# Mutating a nanobody against a VRR-NUC domain-containing protein

The target is a VRR-NUC domain-containing protein from Oxalobacteraceae.

Target sequence: MKRHDCMPPPKEHEIQATFIYWVRLAEKTDWRLRLLFAVPNAGKRTRAEAAWMLAEGLRAGVPDIMLPFPSGPFVGLAIEFKRPGETTSEKQDDYITLLVDAGWLVVICTDSEAAVRTVQDYLRQEK

Starting nanobody, numbered sequentially along the chain: QVQLVESGGGVVQTGDSLMLSCTVSGHSVSRLVVGWFRQTPRKQREFVAAITNLGDETIYGNSVKGRFTVSRDNAKNMVYLRMNSLKPEDTAVYFCAVSYVIPDDLDDPKNYNYWGQGTQVTVSS

In silico complex, binder last:
Amino acid sequence: MKRHDCMPPPKEHEIQATFIYWVRLAEKTDWRLRLLFAVPNAGKRTRAEAAWMLAEGLRAGVPDIMLPFPSGPFVGLAIEFKRPGETTSEKQDDYITLLVDAGWLVVICTDSEAAVRTVQDYLRQEK
Amino acid sequence: QVQLVESGGGVVQTGDSLMLSCTVSGHSVSRLVVGWFRQTPRKQREFVAAITNLGDETIYGNSVKGRFTVSRDNAKNMVYLRMNSLKPEDTAVYFCAVSYVIPDDLDDPKNYNYWGQGTQVTVSS
Repeated sequence: MKRHDCMPPPKEHEIQATFIYWVRLAEKTDWRLRLLFAVPNAGKRTRAEAAWMLAEGLRAGVPDIMLPFPSGPFVGLAIEFKRPGETTSEKQDDYITLLVDAGWLVVICTDSEAAVRTVQDYLRQEK
Repeated sequence: QVQLVESGGGVVQTGDSLMLSCTVSGHSVSRLVVGWFRQTPRKQREFVAAITNLGDETIYGNSVKGRFTVSRDNAKNMVYLRMNSLKPEDTAVYFCAVSYVIPDDLDDPKNYNYWGQGTQVTVSS
């Protein structure tokens, strides 16, 4: 399909917010989604706030979304949101390797529909 | 340390079938995304096929869809690429590669962390 006007790609936080809106609706009928949470990897912070968050255990490189509910051969699902063409950082890659070794499924999503499908497919797995 | 070794390459005739194997050591193949790529001397590395670690979902490049099949044997820690109805344009060095994550684009070589050394497939007219 050809388009005369291409919308700019949404910012990463807009993709995540759209996905979370879906999660909030879906969790009303699927309690497992109430375990899903976002990691506060982005946003403006003062230097003091950033220092306190690090001192209290915030870790660089953690995926944006965590679902600590086991399904299939996995102990949990993590989703990292990226804009099309972006790659993961070294800190993200390091942490992701640990998650995979610990039994987590990690998926990179560049739009909210892919993230929704990922969650649905993940939860549909047989034990 | 993940290591990948391809095998099963060779010289075959147009229309023949051939099965490539990728032996994975240092990690369970059941926890990995495995891709197959191929390279000729004058072209970029071309995506052939991939199998994911979520439901064993498979995806194929357009030039091989319907002719090639990727599969996984977790007990042997191996992945296979069965190539049917081979054509001269399938002649290439074939590589297996792995990713720890399911990427947004399975056909991009940049999304794969480790690569095998490659095995040559030559299809004669």

The structures and binding effects described here may be plausible, but all are computed and none is measured.

## Step 1: Asn111→Ser

Asn111→Ser, in the binder's CDR3, is predicted to be harmless. Neither side chain makes a lasting contact with the target, so the exchange of small polar groups probably goes unfelt at the interface. The starting design remains the running best.

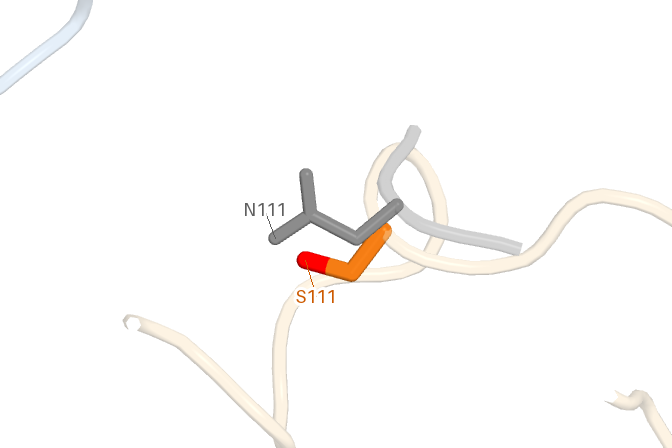
Asn111→Ser has no target residue near enough to draw; in the close-ups, old side chains are gray, new ones orange and target residues blue. Here and below, any dashes link polar atoms that lie close in one sampled model; a bond that most other predictions lack is treated as absent in the text.

## Step 2: Tyr100→Glu

In silico, the CDR3 mutation Tyr100→Glu performs about as well as the running best. The tyrosine lies against Thr97 and Val100 on a target helix. Glutamate keeps only the Val100 contact, perhaps through its methylene groups, and brings a negative charge near the target's Asp101. These apparent drawbacks make little difference, and Tyr100 stays.

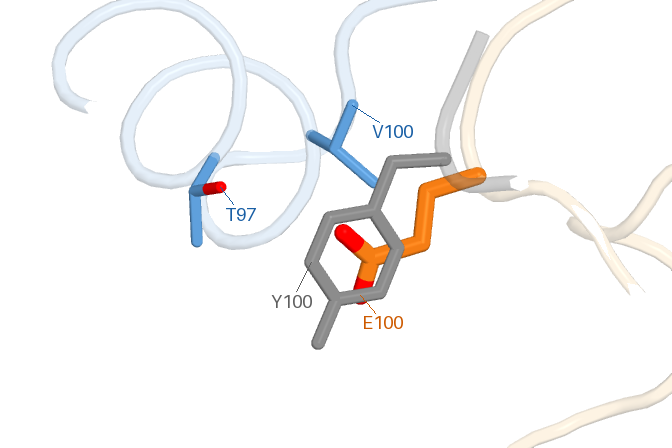
Tyr100→Glu is shown with target Thr97 and Val100.

## Step 3: Asp104→Leu

Asp104→Leu, also in CDR3, is predicted to be very harmful. The aspartate rests against Thr110 in a target loop, whereas the leucine variant has no reliable modelled pose. Leucine is similar in shape but cannot hydrogen-bond through its side chain, so the position may need a polar group. The mutation is discarded.

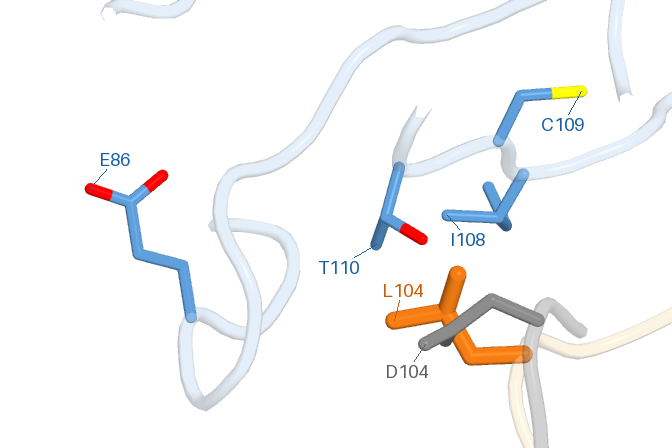
Asp104→Leu is shown with target Glu86, Ile108, Cys109 and Thr110.

## Step 4: Ile102→Gln

With Ile102→Gln, the binder underperforms badly in silico. This CDR3 isoleucine packs against the target's Leu105 and Val107, while its backbone hydrogen-bonds to those of Val106 and Ile108, much as neighboring β-strands pair. With glutamine, no convincing complex emerges.

Glutamine has the same backbone groups, so the likely cause is its side chain. Isoleucine is hydrophobic and β-branched, which suits both a nonpolar surface and an extended conformation; a flexible amide offers neither advantage. Ile102 is retained.

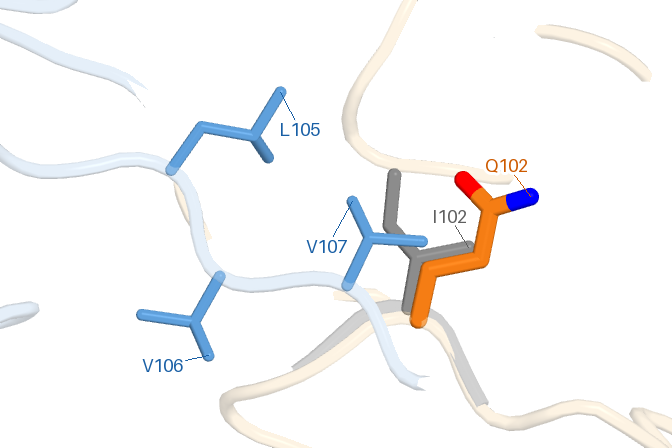
Ile102→Gln is shown with target Leu105, Val106 and Val107.

## Step 5: Asp104→His

Asp104→His is predicted to be harmless. Histidine preserves the packing against the target's Thr110 and adds a hydrogen bond to it. Set beside the leucine result, this suggests that polarity matters more here than negative charge. The extra bond brings no clear gain, and the running best keeps Asp104.

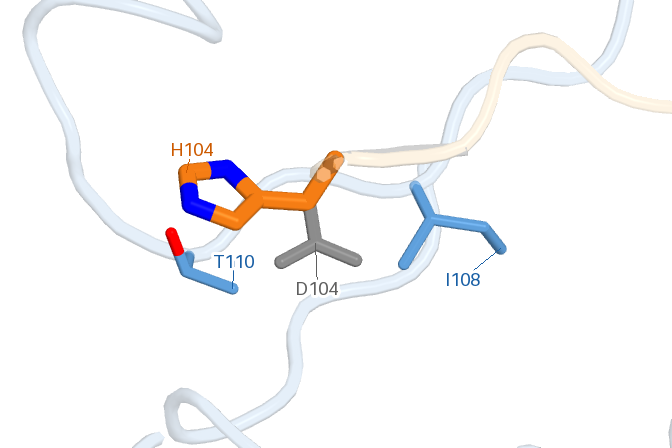
Asp104→His is shown with target Ile108 and Thr110.

## Step 6: His27→Asn

His27→Asn, in CDR1, outperforms the starting design in silico. Both residues hydrogen-bond to Asp101 on the target helix, so the contacts alone do not explain the gain. The smaller amide may meet the carboxylate with better geometry. This variant becomes the running best.

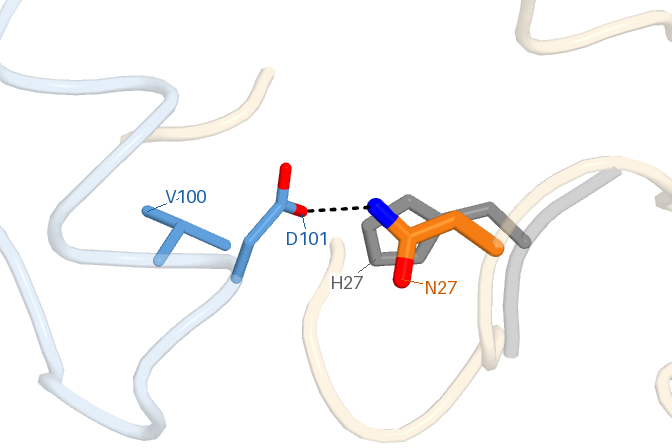
His27→Asn is shown with target Val100 and Asp101.

## Step 7: Val101→Thr

Val101→Thr, in CDR3, leaves predicted binding essentially unchanged. In the running best, the valine sits against the target's Ile96, Val106 and Ile108, where helix and strand meet. Threonine has nearly the same shape and touches the same residues, and its hydroxyl is apparently tolerated among these hydrophobic neighbors. The mutation is not carried forward.

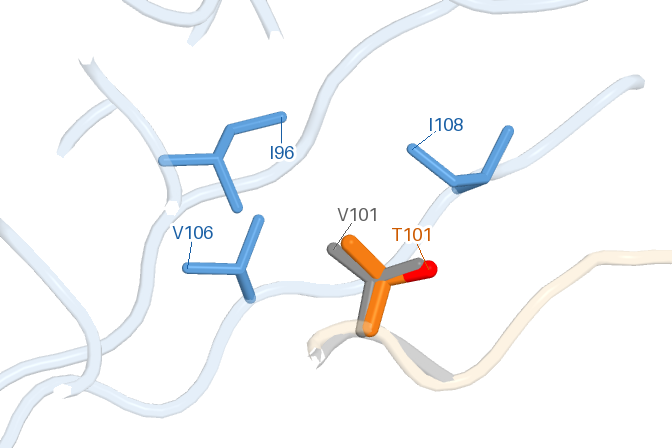
Val101→Thr is shown with target Ile96, Val106 and Ile108.

## Step 8: Gly55→Asn

The CDR2 mutation Gly55→Asn is predicted to be helpful. Glycine only grazes the target's Gln125, and asparagine brushes both Gln125 and Asp121. Elsewhere, the binder's Arg31 gains a contact with the target's Val100.

Such light touches at position 55 are a thin explanation, so the benefit may be indirect, perhaps a small change in how the loops settle. Asn55 joins Asn27 in the running best.

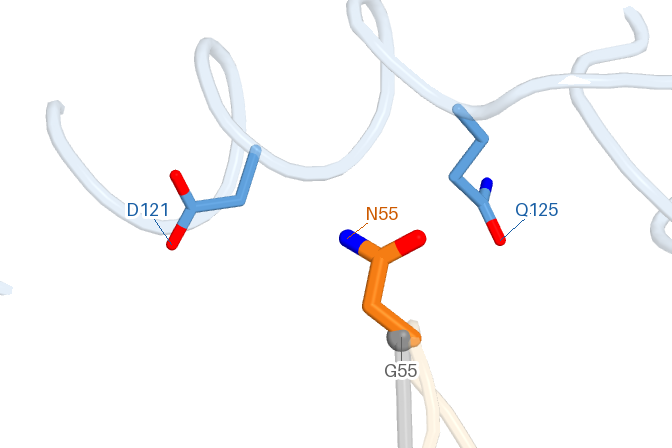
Gly55→Asn is shown with target Asp121 and Gln125.

## Step 9: Arg31→Lys + Val101→Ala

Together, Arg31→Lys + Val101→Ala outperform the running best in silico. In CDR1, arginine's packing against target Val100 gives way to a hydrogen bond from lysine to the backbone of target Asp101. In CDR3, alanine still reaches the target's Ile96, Val106 and Ile108 despite its smaller size. The binder's Asp104 also gains packing and a backbone-to-backbone hydrogen bond with Ile108.

One reading is that less bulk lets CDR3 lie closer to the target strand and extend its pairing. This step alone cannot divide the credit, and both mutations are carried forward.

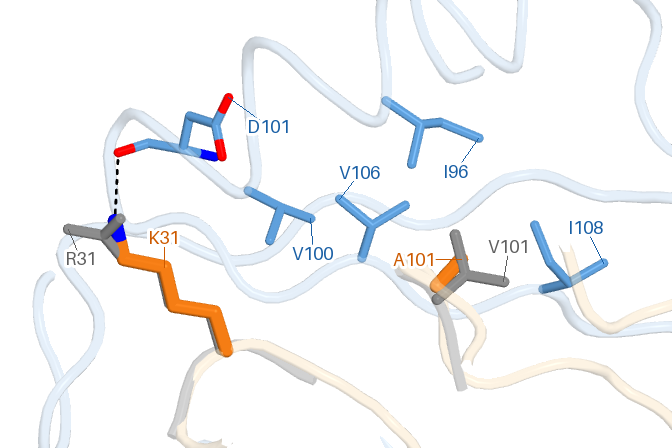
Arg31→Lys and Val101→Ala are shown with target Ile96, Val100, Asp101, Val106 and Ile108.

## Step 10: Leu54→Tyr + Pro103→Ile

The combination Leu54→Tyr + Pro103→Ile is predicted to be very harmful. In CDR2, tyrosine keeps leucine's contacts with target Leu105 and Gln125, and adds packing against Asp121 and a hydrogen bond to its backbone. In CDR3, isoleucine presses against target Ile108, which proline only skims.

The losses appear in neighboring binder residues: Ile102 leaves target Leu105, and Asp104 loses both its packing and its backbone bond with Ile108. Removing the rigid proline could unsettle CDR3, or the tyrosine could shift the whole binder. Neither mutation can be singled out, and both are dropped.

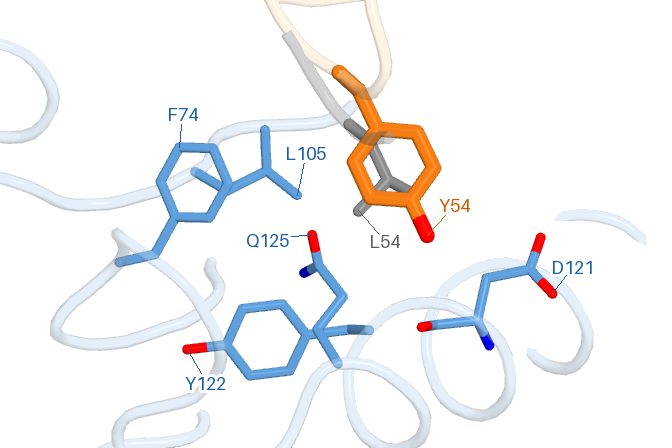
Leu54→Tyr is shown with target Phe74, Leu105, Asp121, Tyr122 and Gln125.

## Step 11: Lys31→Arg

The reversion Lys31→Arg is predicted to be harmless. Arginine returns to packing against target Val100 in place of lysine's bond to the Asp101 backbone. The binder's Asp104 stops packing against target Ile108 but keeps its backbone hydrogen bond.

Since either basic residue serves, Ala101 is the likelier source of the gain in step 9. The running best keeps Lys31.

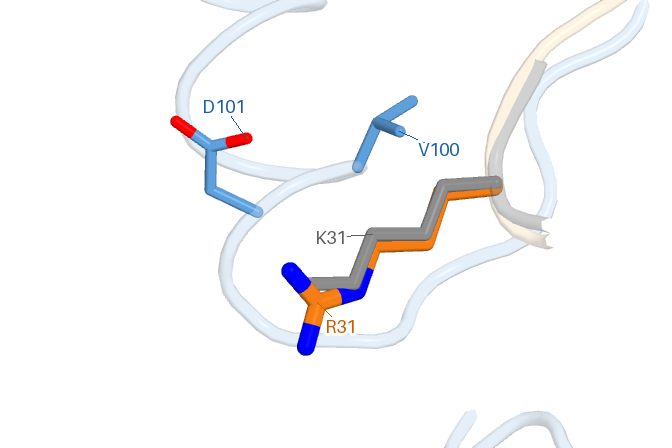
Lys31→Arg is shown with target Val100 and Asp101.

## Step 12: Leu54→Ile

Leu54→Ile underperforms the running best in silico. Isoleucine retains the contacts with target Leu105 and Gln125 and even adds Phe74, so no lost contact accounts for the decline. The two isomers differ in where they branch, and a branch next to the backbone may fit this part of CDR2 less well. Leu54 stays.

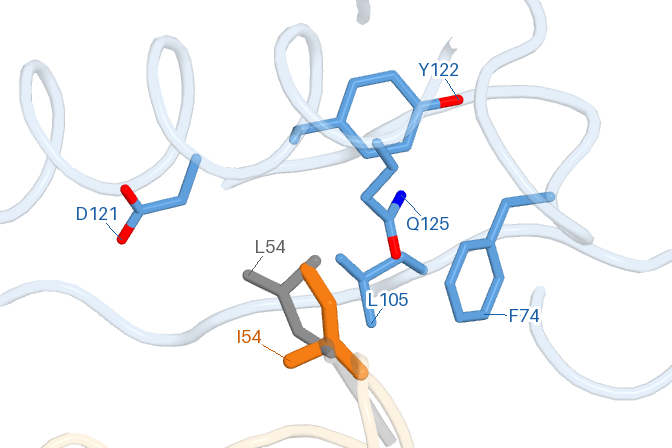
Leu54→Ile is shown with target Phe74, Leu105, Asp121, Tyr122 and Gln125.

## Step 13: Asp104→Asn

For Asp104→Asn, the predicted effect is neutral. Asparagine stays against target Thr110 but loses the packing and backbone hydrogen bond with Ile108. Like histidine, it suggests that a polar residue can serve here without a negative charge. It also hints that these Ile108 contacts are dispensable and may not be what drives the gain in step 9. The mutation is not adopted.

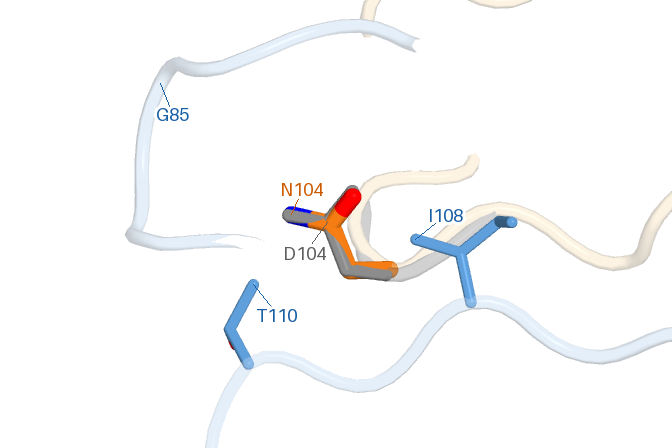
Asp104→Asn is shown with target Gly85, Ile108 and Thr110.

## Step 14: Glu57→Arg

Glu57→Arg, a charge reversal in CDR2, is predicted to be harmless. Neither residue engages the target steadily, which probably explains the tolerance. Farther away, the binder's Asp104 gains a hydrogen bond to target Thr110, stops packing against Ile108 and comes near the like-charged target Asp111. These shifts bring no net benefit, and Glu57 remains.

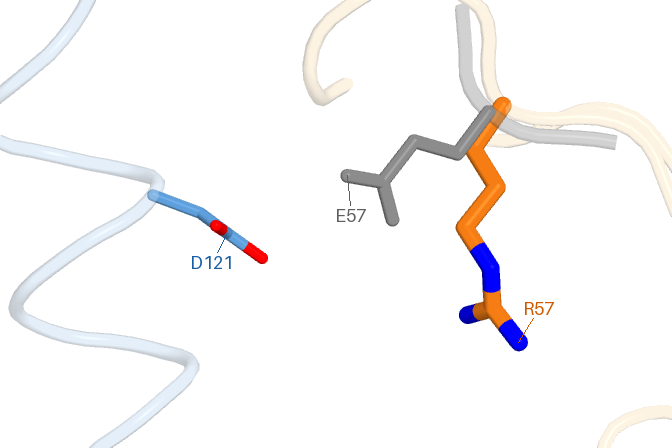
Glu57→Arg is shown with target Asp121.

## Step 15: Lys31→Phe + Ile102→Phe

The variant carrying Lys31→Phe + Ile102→Phe underperforms severely in silico. It has no dependable pose, so its contacts cannot be read. Phenylalanine at 31 cannot supply lysine's hydrogen bond to the backbone of target Asp101. At 102, a ring may be too bulky to lie on target Leu105 and Val107 while the backbones stay paired. Step 4 makes position 102 a suspect, but either mutation could be responsible, and neither is kept.

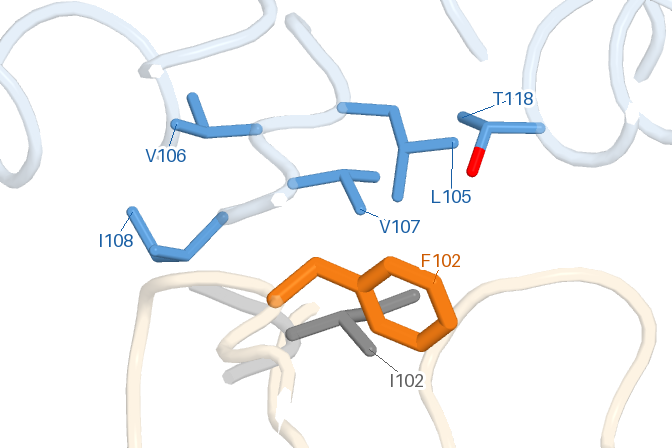
Ile102→Phe, with the variant laid onto the earlier design's pose, is shown with target Leu105, Val106, Val107, Ile108 and Thr118.

## Step 16: Tyr100→Asp

Tyr100→Asp is predicted to be very harmful. Aspartate still touches target Thr97 and Val100 and adds a hydrogen bond to Thr97, so the contacts give little warning.

Negative charge alone is an inadequate explanation, because glutamate is tolerated in step 2, albeit in the starting design. Aspartate is shorter by one methylene, and may hold its carboxylate against the helix, where shedding water is costly, while offering little nonpolar surface. The running best keeps Tyr100.

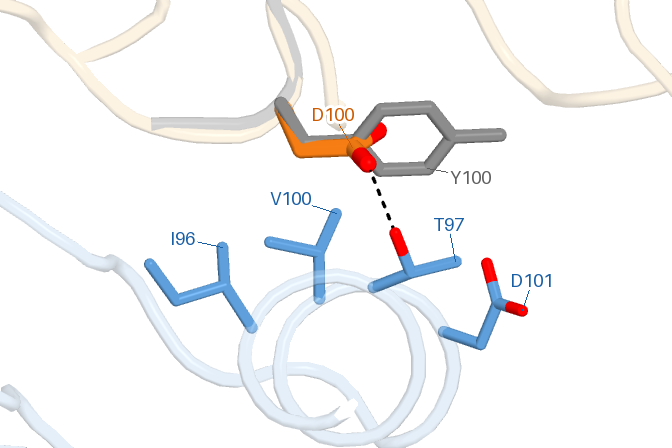
Tyr100→Asp is shown with target Ile96, Thr97, Val100 and Asp101.

## Step 17: Ala101→Glu + Ile102→Glu

In silico, Ala101→Glu + Ile102→Glu falls far below the running best. No credible complex is obtained. The original residues cover a hydrophobic patch on the target, with alanine against Ile96, Val106 and Ile108 and isoleucine against Leu105 and Val107. Burying carboxylates there without positive partners would be expensive, which is the probable cause, although the share of each mutation is unknown. Both are discarded.

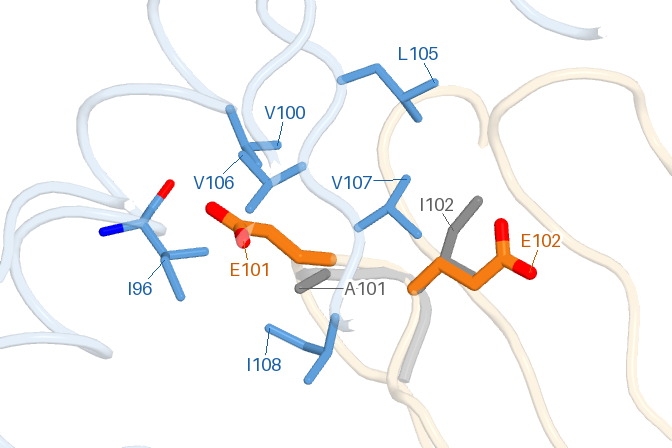
Ala101→Glu and Ile102→Glu, with the variant laid onto the earlier design's pose, are shown with target Ile96, Val100, Leu105, Val106, Val107 and Ile108.

## Step 18: Leu54→Phe + Glu57→Asp

Leu54→Phe + Glu57→Asp is predicted to be harmless. Phenylalanine keeps the contacts with target Leu105 and Gln125 and spreads onto Phe74, Asp121 and Tyr122. Position 57 remains out of steady contact, and the binder's Asp104 loses its packing against target Ile108.

An aromatic ring thus appears to fit at 54, so bulk there is unlikely to be the whole explanation for step 10. The wider footprint brings no clear gain, and the running best is unchanged.

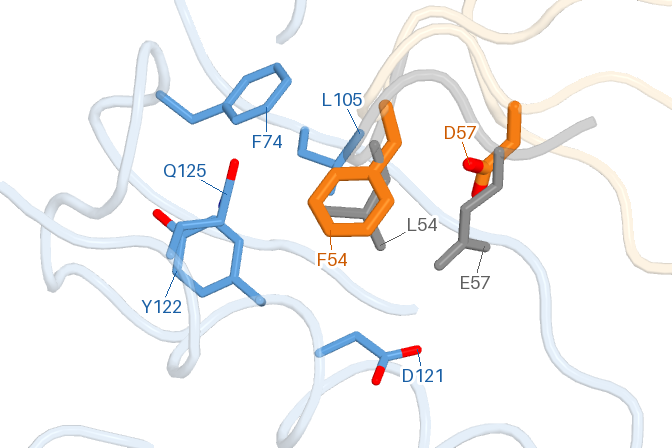
Leu54→Phe and Glu57→Asp are shown with target Phe74, Leu105, Asp121, Tyr122 and Gln125.

## The final design

The overall best is the variant from step 9, which carries His27→Asn + Arg31→Lys + Gly55→Asn + Val101→Ala. It far outperforms the starting nanobody in silico, and its interface is modelled with confidence.

Final sequence: QVQLVESGGGVVQTGDSLMLSCTVSGNSVSKLVVGWFRQTPRKQREFVAAITNLNDETIYGNSVKGRFTVSRDNAKNMVYLRMNSLKPEDTAVYFCAVSYAIPDDLDDPKNYNYWGQGTQVTVSS

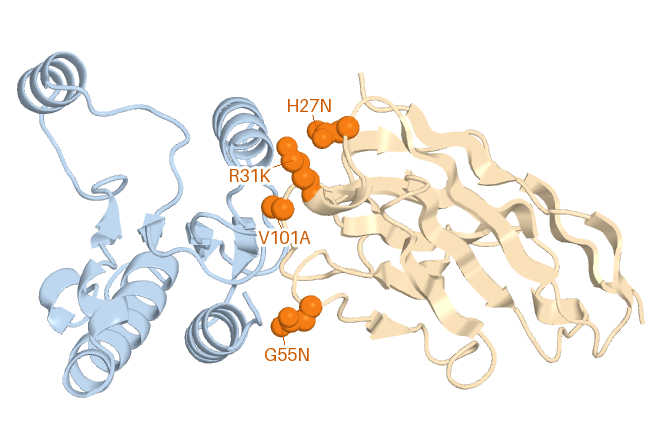
The whole final complex is shown with the target in pale blue, the binder in pale orange and the side chains that differ from the start as orange spheres.

## What the target wants from a binder

The predictions favor a CDR3 that pairs with the target strand from Leu105 to Ile108 and covers the hydrophobic surface around it. Binder Ile102 is central, contributing both backbone hydrogen bonds and nonpolar packing. Beside it, position 101 suits a small, uncharged residue, with alanine apparently the best of those tried. Tyr100 covers the target's Thr97 and Val100, and position 104 favors a polar residue next to target Thr110, whether aspartate, asparagine or histidine.

Around this core, the predictions favor Asn27 as a hydrogen-bond partner for target Asp101, with lysine or arginine nearby at binder position 31. In CDR2, they favor leucine at 54 against target Leu105 and Gln125, with phenylalanine apparently tolerated, and asparagine over glycine at 55. Binder positions 57 and 111 accept the changes tried without predicted benefit.

The single substitutions to avoid in the binder are glutamine at 102, aspartate at 100, leucine at 104 and, less severely, isoleucine at 54. Three pairs are also strongly disfavored: glutamates at 101 and 102, phenylalanines at 31 and 102, and Tyr54 with Ile103. Extra contacts alone are a poor guide here, and the predictions favor modest changes that leave the CDR3 core seated on the target strand.